How do you grip a surface that mixes charge with grease? This site, on a DUF309 domain-containing protein from Chloroflexineae, set arginines and glutamates beside tryptophan, leucine and exposed backbone.

The target sequence: MGSSDHQCSEAADALVCGIHLFNQGEFWHAHEQWEICWRAAQGMDADFYQALIQSAAALVKWRQGNLRGLRLNWAKAQRRLSRLPSFYRGIDLARLQTAMTALVNDPELASAPVLDLPPAQ

The starting nanobody: QVQLVESGGALVQPGGSLRLSCAASGFIPNVFASSWYRQAPGKEREWVAAIIVRRGELSYEDSVKGRFTISRDDARNTVYLQMNSLKPEDTAVYYCARIGLNEDGDPDYWGQGTQVTVSS

Predicted structure:
């Protein structure tokens, strides 16, 4: 069966592919793309990808109506984000933290966060 | 005490349809989501479908998208799962849940389950 992975025509860059899937609301598949990135990452890059992975995992739980899962996964992501620069690898992590915090505080009405694409190159 | 009661589980052939119902015995305040889960023999319980109550937003696990439809009837305090194009892989005990908005004050409610068996 086809998966959402086949919707990402630029699979060679798993960070960007995950961002497209994330912005489409395909949080599970975004997290799978970022796991590819994470497996090859060390140091601060590994923390960065894990923060994205855990943010996507929180949103999977939110979409399922699972508030406990949302809160637990966001807590993990938030701890990693607190150790990262607010802007890293072209991603505005402070904006992500603000949007996710708003969503956790108002899960009935808040919108899903959106990530900007990093600059080309 | 408020109880959730599932019904509609049955034995059906592949390609068949079933409609599950989940009725609440009384008022349940502060519900964030109504959802269906299922548990196949020897497997962990997995999420199937949900309605986020205030937004009316519907969501489905990938393997059931296009085949299953969750809906609700507020007058009857009932949530439904319409299951079409059933496959043997859908065989499981199906549970409904009402997920509370505030885990400190509003508990989650679960039904006892209803068996769905898809077999030729």
């Amino acid at each position: 069966m086809g998966s959402s992975d086949h919707q990402c025509s630029e699979a060679a860059d798993a960070l960007v592919c995950g961002i497209h899937l994330f912005n489409q609301g395909e949080f599970w598949h975004a997290h799978e793309q970022w796991e590819i990135c994470w497996r090859a990452a060390q140091g601060m890059d590994a923390d960065f990808y894990q923060a994205l992975i855990q943010s996507a995992a929180a949103l999977v739980k939110w979409r399922q109506g699972n508030l406990r899962g949302l809160r637990l996964n966001w807590a993990k992501a938030q701890r990693r984000l607190s150790r990262l620069p607010s802007f890293y690898r072209g991603i505005d992590l402070a904006r992500l933290q603000t949007a996710m915090t708003a969503l956790v505080n108002d899960p009935e009405l808040a919108s899903a966060p959106v990530l900007d694409l990093p600059p080309a190159q | 005490q408020v109880q959730l009661v599932e019904s509609g589980g049955a034995l059906v052939q592949p390609g068949g349809s079933l409609r599950l119902s989940c009725a609440a015995s009384g008022f349940i305040p502060n519900v964030f989501a109504s959802s269906w889960y299922r548990q196949a023999p020897g497997k962990e319980r997995e999420w199937v479908a949900a309605i986020i109550v205030r937004r009316g937003e519907l969501s489905y696990e990938d393997s059931v998208k296009g085949r299953f439809t969750i809906s609700r009837d507020d007058a009857r305090n009932t949530v439904y799962l319409q299951m079409n194009s059933l496959k043997p892989e859908d065989t499981a005990v199906y549970y409904c849940a009402r997920i509370g908005l505030n885990e400190d004050g509003d508990p989650d409610y679960w039904g006892q389950g209803t068996q769905v068996t898809v077999s030729s």

Every structure here was modelled, and every binding outcome was predicted from those models rather than measured. Numbering runs sequentially along each chain, and all swaps were in the binder.

## Step 1: Position 52

With I to N at position 52 applied, predicted binding was sharply reduced. This CDR2 isoleucine had only grazed target W62, R63 and G65, yet asparagine left no reliable pose. Perhaps the spot needed a nonpolar side chain.

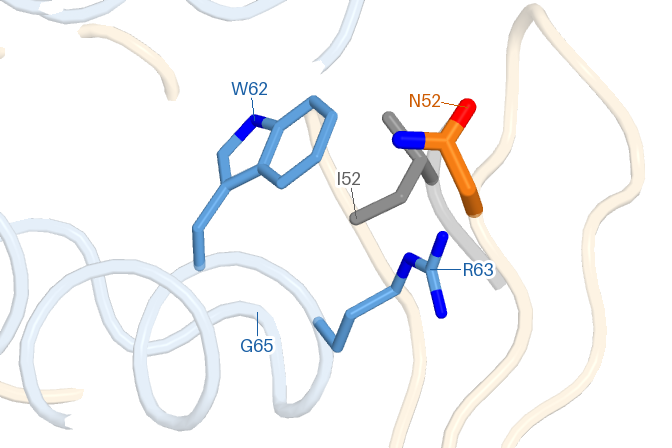
I to N at position 52 near target W62, R63 and G65, with the old side chain gray, the new orange and the target blue. Each close-up shows one of several predicted models, with close polar atoms joined by dashes; only those that persist from model to model count as bonds in the text.

## Step 2: Positions 57, 59 and 101

Relative to the start, E to D at position 57, S to G at 59 and L to F at 101 seemed to strongly disfavor the modelled complex. Binder E57 and S59 had held target R63 by a salt bridge and a hydrogen bond, while L101 lay against target P107 and E108. No convincing pose emerged, and no single swap could be blamed.

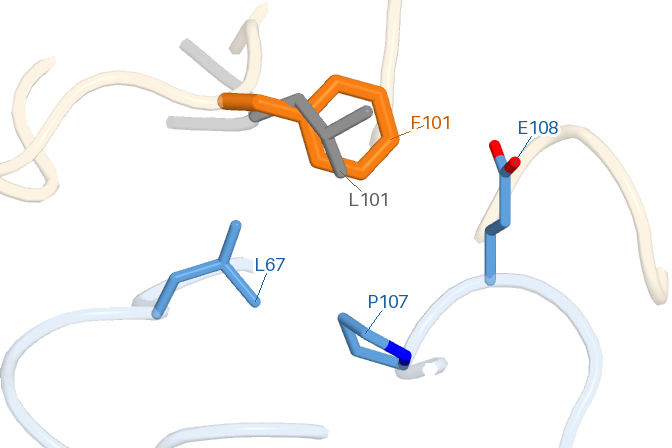
L to F at position 101, with target L67, P107 and E108.

## Step 3: Positions 35, 54 and 59

Next came S to M at position 35, R to W at 54 and S to P at 59. The predicted verdict: a badly impaired binder, with no dependable pose. Tryptophan could not replace binder R54's salt bridge to target E108, and proline lacked S59's hydroxyl, though either explanation was conjecture. Binder S35 had merely brushed target Q64.

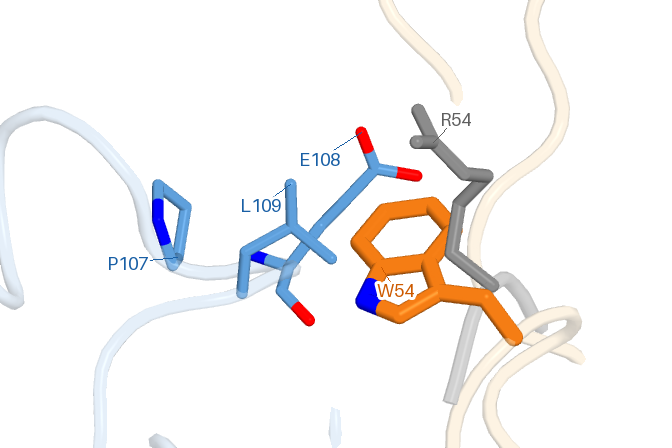
R to W at position 54, overlaid on the earlier pose beside target P107, E108 and L109.

## Step 4: Position 59

For the variant with S to R at position 59, predicted binding strength grew. Arginine rested against target R63, like charge beside like charge, while serine's hydrogen bond and binder E57's salt bridge disappeared. Arginines can stack, but these contacts did not explain the gain. This became the best design so far.

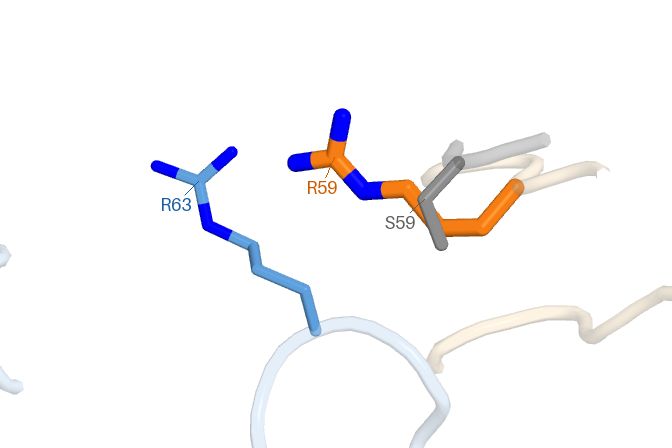
S to R at position 59, beside target R63.

## Step 5: Positions 59, 103 and 104

With R to S at position 59, E to S at 103 and D to R at 104, the modelled complex seemed more loosely bound. Binder E103's salt bridge to target R71 vanished, and the new R104 brought positive charge near that same arginine. Repulsion may have contributed.

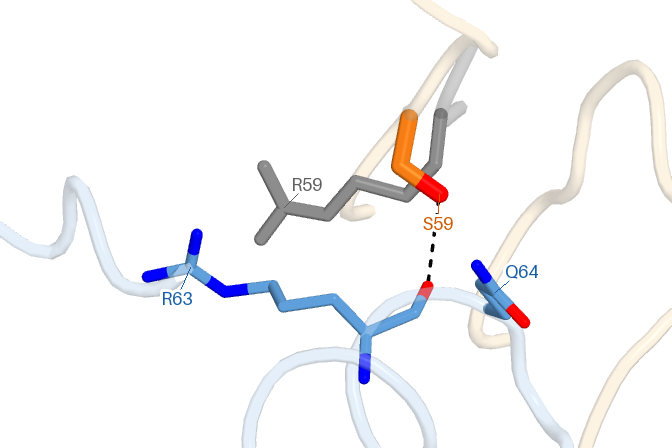
R to S at position 59, with target R63 and Q64.

## Step 6: Position 103

With E to S at position 103 applied alone, expected binding fell steeply. This CDR3 glutamate had formed a salt bridge with target R71, and without it no trustworthy pose appeared. The pairing probably mattered here, though why step 5 suffered less was unclear.

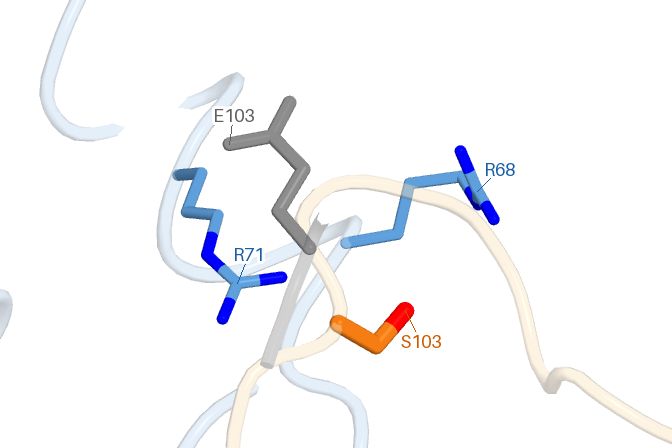
E to S at position 103, overlaid on the earlier pose beside target R68 and R71.

## Step 7: Positions 52, 59 and 99

Relative to the best design so far, I to L at position 52, R to S at 59 and I to L at 99 seemed to favor the predicted complex. Binder S59 regained its hydrogen bond to the backbone of target R63, and residue 99 shifted from target L67 to G65. Binder L52 still made only light contact, but F32 and R55 now leaned on target W62, suggesting a closer fit. All three swaps were carried forward.

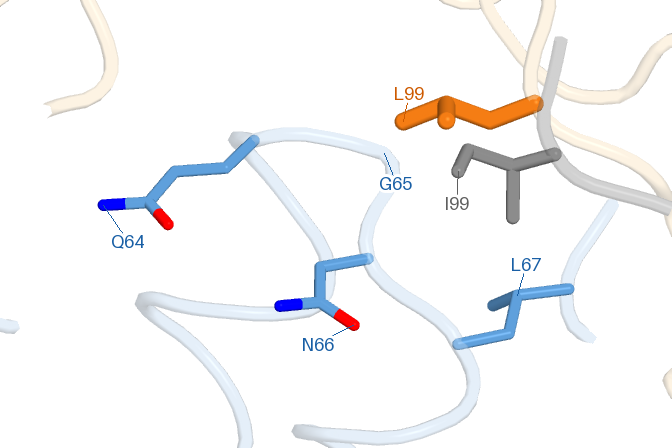
I to L at position 99, with target Q64 through L67.

## Step 8: Position 104

Next came D to R at position 104. The predicted verdict: a roughly equivalent binder. Neither side chain touched the target steadily, which probably made the charge reversal harmless here. Aspartate stayed.

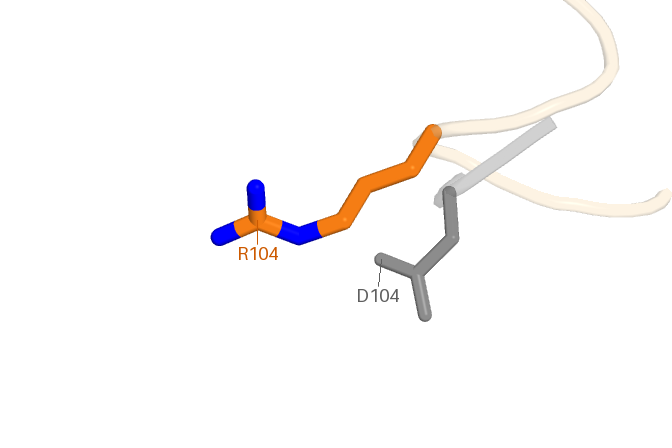
D to R at position 104, with no target residue close enough to draw.

## Step 9: Positions 28, 57 and 99

For the variant with I to M at position 28, E to L at 57 and L to Q at 99, computed binding strength grew. Residue 57 traded its salt bridge for packing against target R63, whose long hydrocarbon stem can suit leucine. Binder Q99 reached both G65 and L67 on the target, and R55 gained hydrogen bonds to the backbone of target E108 and L109. Binder M28 made no lasting contact. The swaps were kept together, their contributions unresolved.

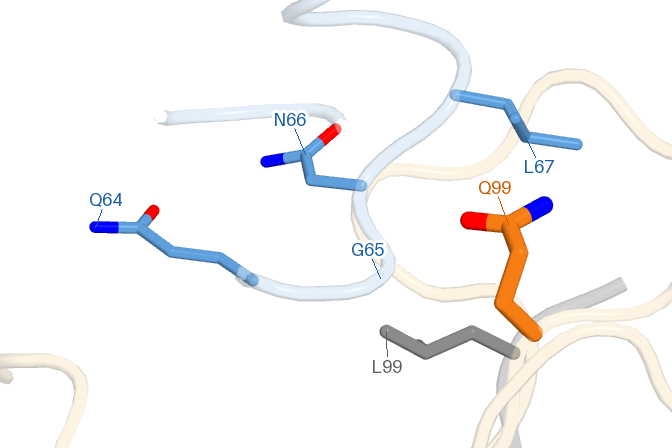
L to Q at position 99, with target Q64 through L67.

## Step 10: Positions 104, 105 and 106

With D to S at position 104, G to A at 105 and D to G at 106, the modelled complex seemed about as tightly bound. By now binder D104 formed salt bridges with target R68 and R71, and D106 hydrogen-bonded to target N66. Those links went, perhaps offset by binder E103 settling against both arginines. The swaps were not kept.

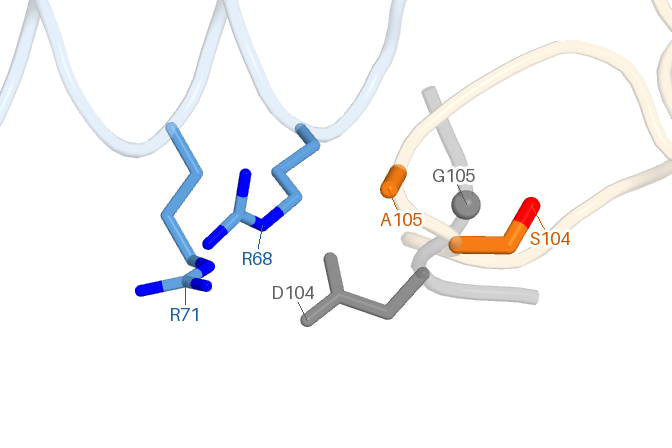
D to S at position 104 and G to A at 105, with target R68 and R71.

## Step 11: Position 32

With F to I at position 32 applied, predicted binding was greatly reduced. This CDR1 ring had spanned target G65, L67, P107 and E108. Isoleucine gave no credible pose, suggesting that hydrophobicity without the ring's breadth was not enough.

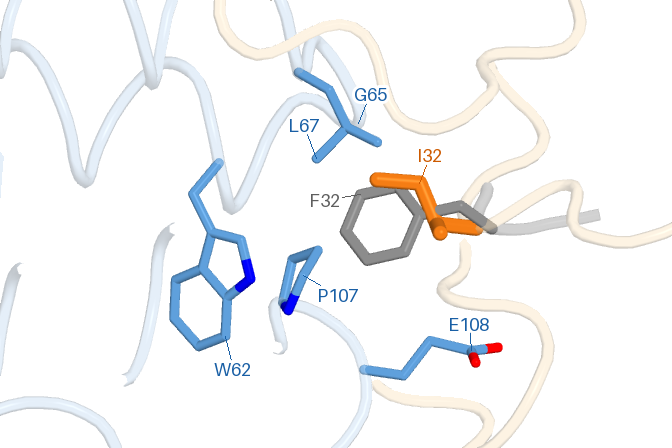
F to I at position 32, overlaid on the earlier pose beside target G65, L67, P107 and E108.

## Step 12: Positions 57, 104 and 106

Relative to the best design so far, L to D at position 57, D to Q at 104 and D to W at 106 seemed to disfavor the predicted complex. Binder D57 hardly reached target R63, Q104 formed no salt bridges, and W106 only skimmed target N66 and R68. Since step 10 had tolerated losing both aspartates, the lost leucine packing was a plausible cause.

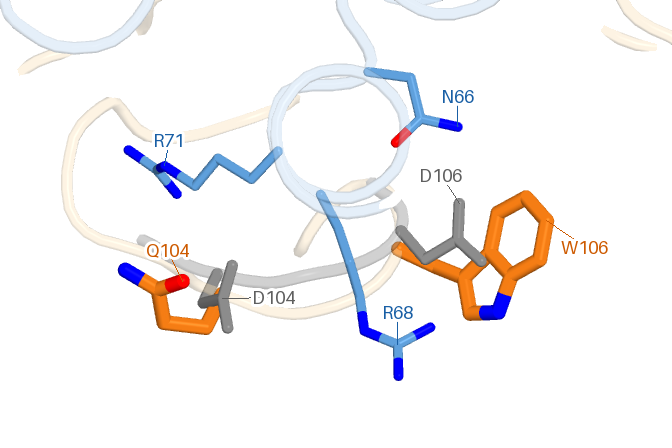
D to W at position 106 and D to Q at 104, with target N66, R68 and R71.

## Step 13: Positions 50, 52 and 103

Then came A to Y at position 50, L to Y at 52 and E to L at 103. The predicted verdict: a severely impaired binder that could not be placed reliably. Binder A50 had sat against target Q64, and L52 against target W62 and R63, while E103 no longer had a steady partner. Two tyrosines may have overcrowded CDR2.

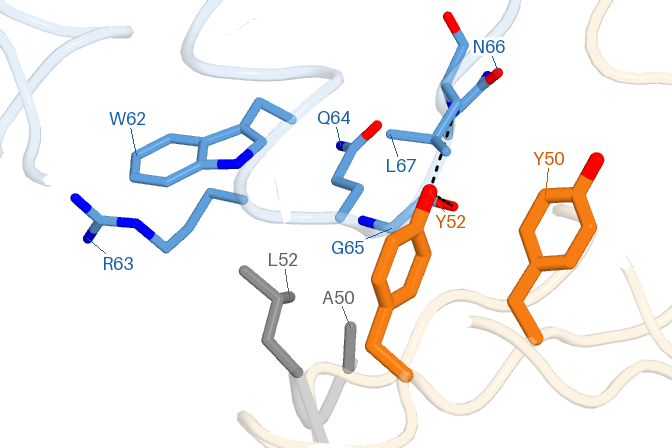
A to Y at position 50 and L to Y at 52, with target W62 through L67.

## Step 14: Positions 52, 101 and 104

For the variant with L to R at position 52, L to F at 101 and D to S at 104, expected binding strength shrank drastically. The binder's two leucines had covered target W62, R63 and E108, and larger replacements may not have fitted. With no clear pose, the cause stayed open.

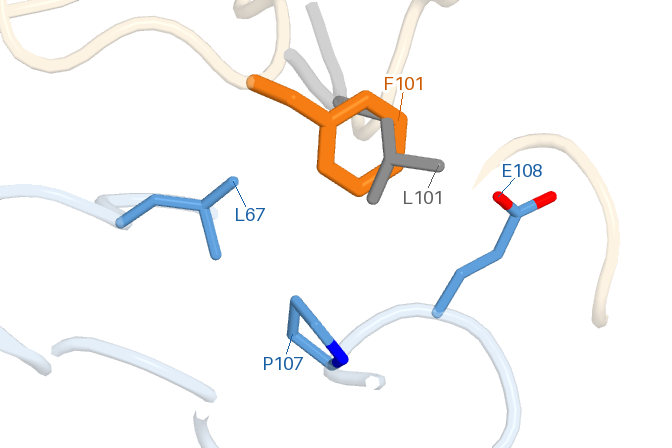
L to F at position 101, beside target L67, P107 and E108.

## Step 15: Positions 32, 57 and 104

With F to M at position 32, L to W at 57 and D to E at 104, the modelled complex seemed far more loosely bound, its pose uncertain. Position 104 kept its charge, while 57 gained bulk where leucine had met target R63. Losing the ring at 32 was a likely contributor, given step 11.

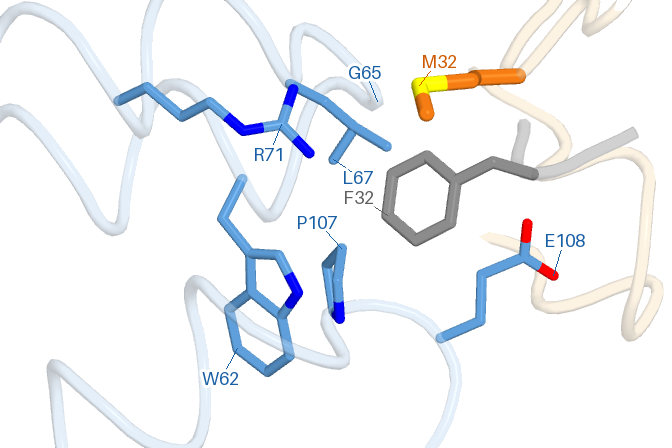
F to M at position 32, with target W62, G65, L67, P107 and E108.

## Step 16: Position 52

With L to R at position 52 applied alone, predicted binding was heavily reduced. Arginine kept contact with target W62 and hydrogen-bonded to the backbone of target P107, but no longer lay against target R63. Binder R54 also lost its salt bridge to target E108. Another long, positive side chain apparently disturbed its neighbours.

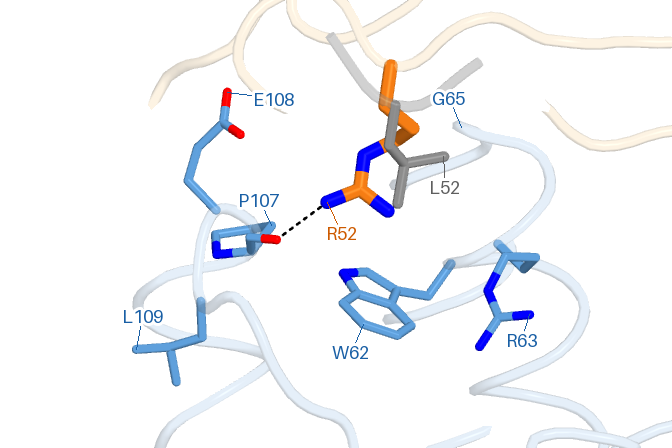
L to R at position 52, with target W62, R63, P107 and E108.

## Step 17: Positions 31, 58 and 99

Relative to the best design so far, V to I at position 31, L to I at 58 and Q to K at 99 seemed to disfavor the computed complex. Both isoleucines preserved the earlier contacts. Binder K99, however, lost touch with target L67, and binder D104 lost its bridge to target R68. Lysine may have been unwelcome near the target's arginines.

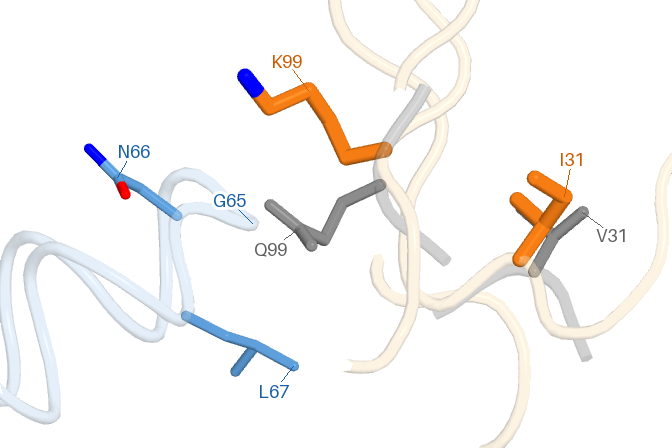
Q to K at position 99 and V to I at 31, with target G65, N66 and L67.

## What the predictions favored

The design from step 9 ranked best overall, far above the start, with a confidently predicted interface. It carried I to M at position 28, I to L at 52, E to L at 57 and I to Q at 99.

Its sequence: QVQLVESGGALVQPGGSLRLSCAASGFMPNVFASSWYRQAPGKEREWVAAILVRRGLLSYEDSVKGRFTISRDDARNTVYLQMNSLKPEDTAVYYCARQGLNEDGDPDYWGQGTQVTVSS

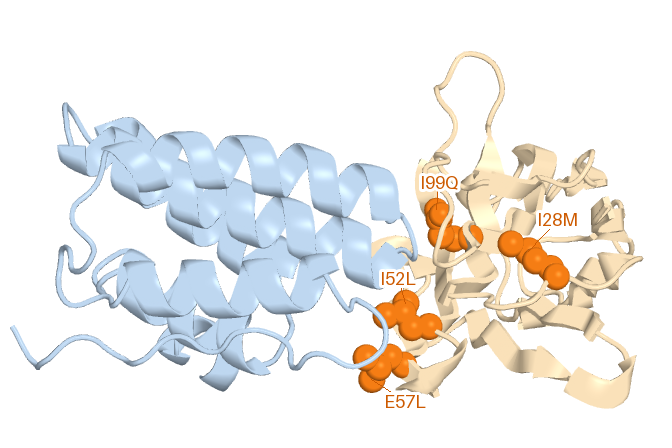
The whole final complex, target pale blue and binder pale orange, with side chains that differ from the start as orange spheres.

The predictions favored an aromatic ring at binder position 32, across target G65, L67, P107 and E108, and an aliphatic residue at 52, against target W62 and R63. Arginines at 54 and 55 engaged target E108 and the surrounding backbone. Leucine at 57 and glutamine at 99 suited target R63 and the G65 to L67 stretch, respectively, though neither was tested alone. Acidic CDR3 residues faced target R68 and R71, but their value depended on the surrounding design.

The clearest things to avoid were losing the ring at 32 and putting polarity or charge at 52. Combined swaps argued more tentatively against bulky rings at 50 and 101, aspartate at 57 and lysine at 99.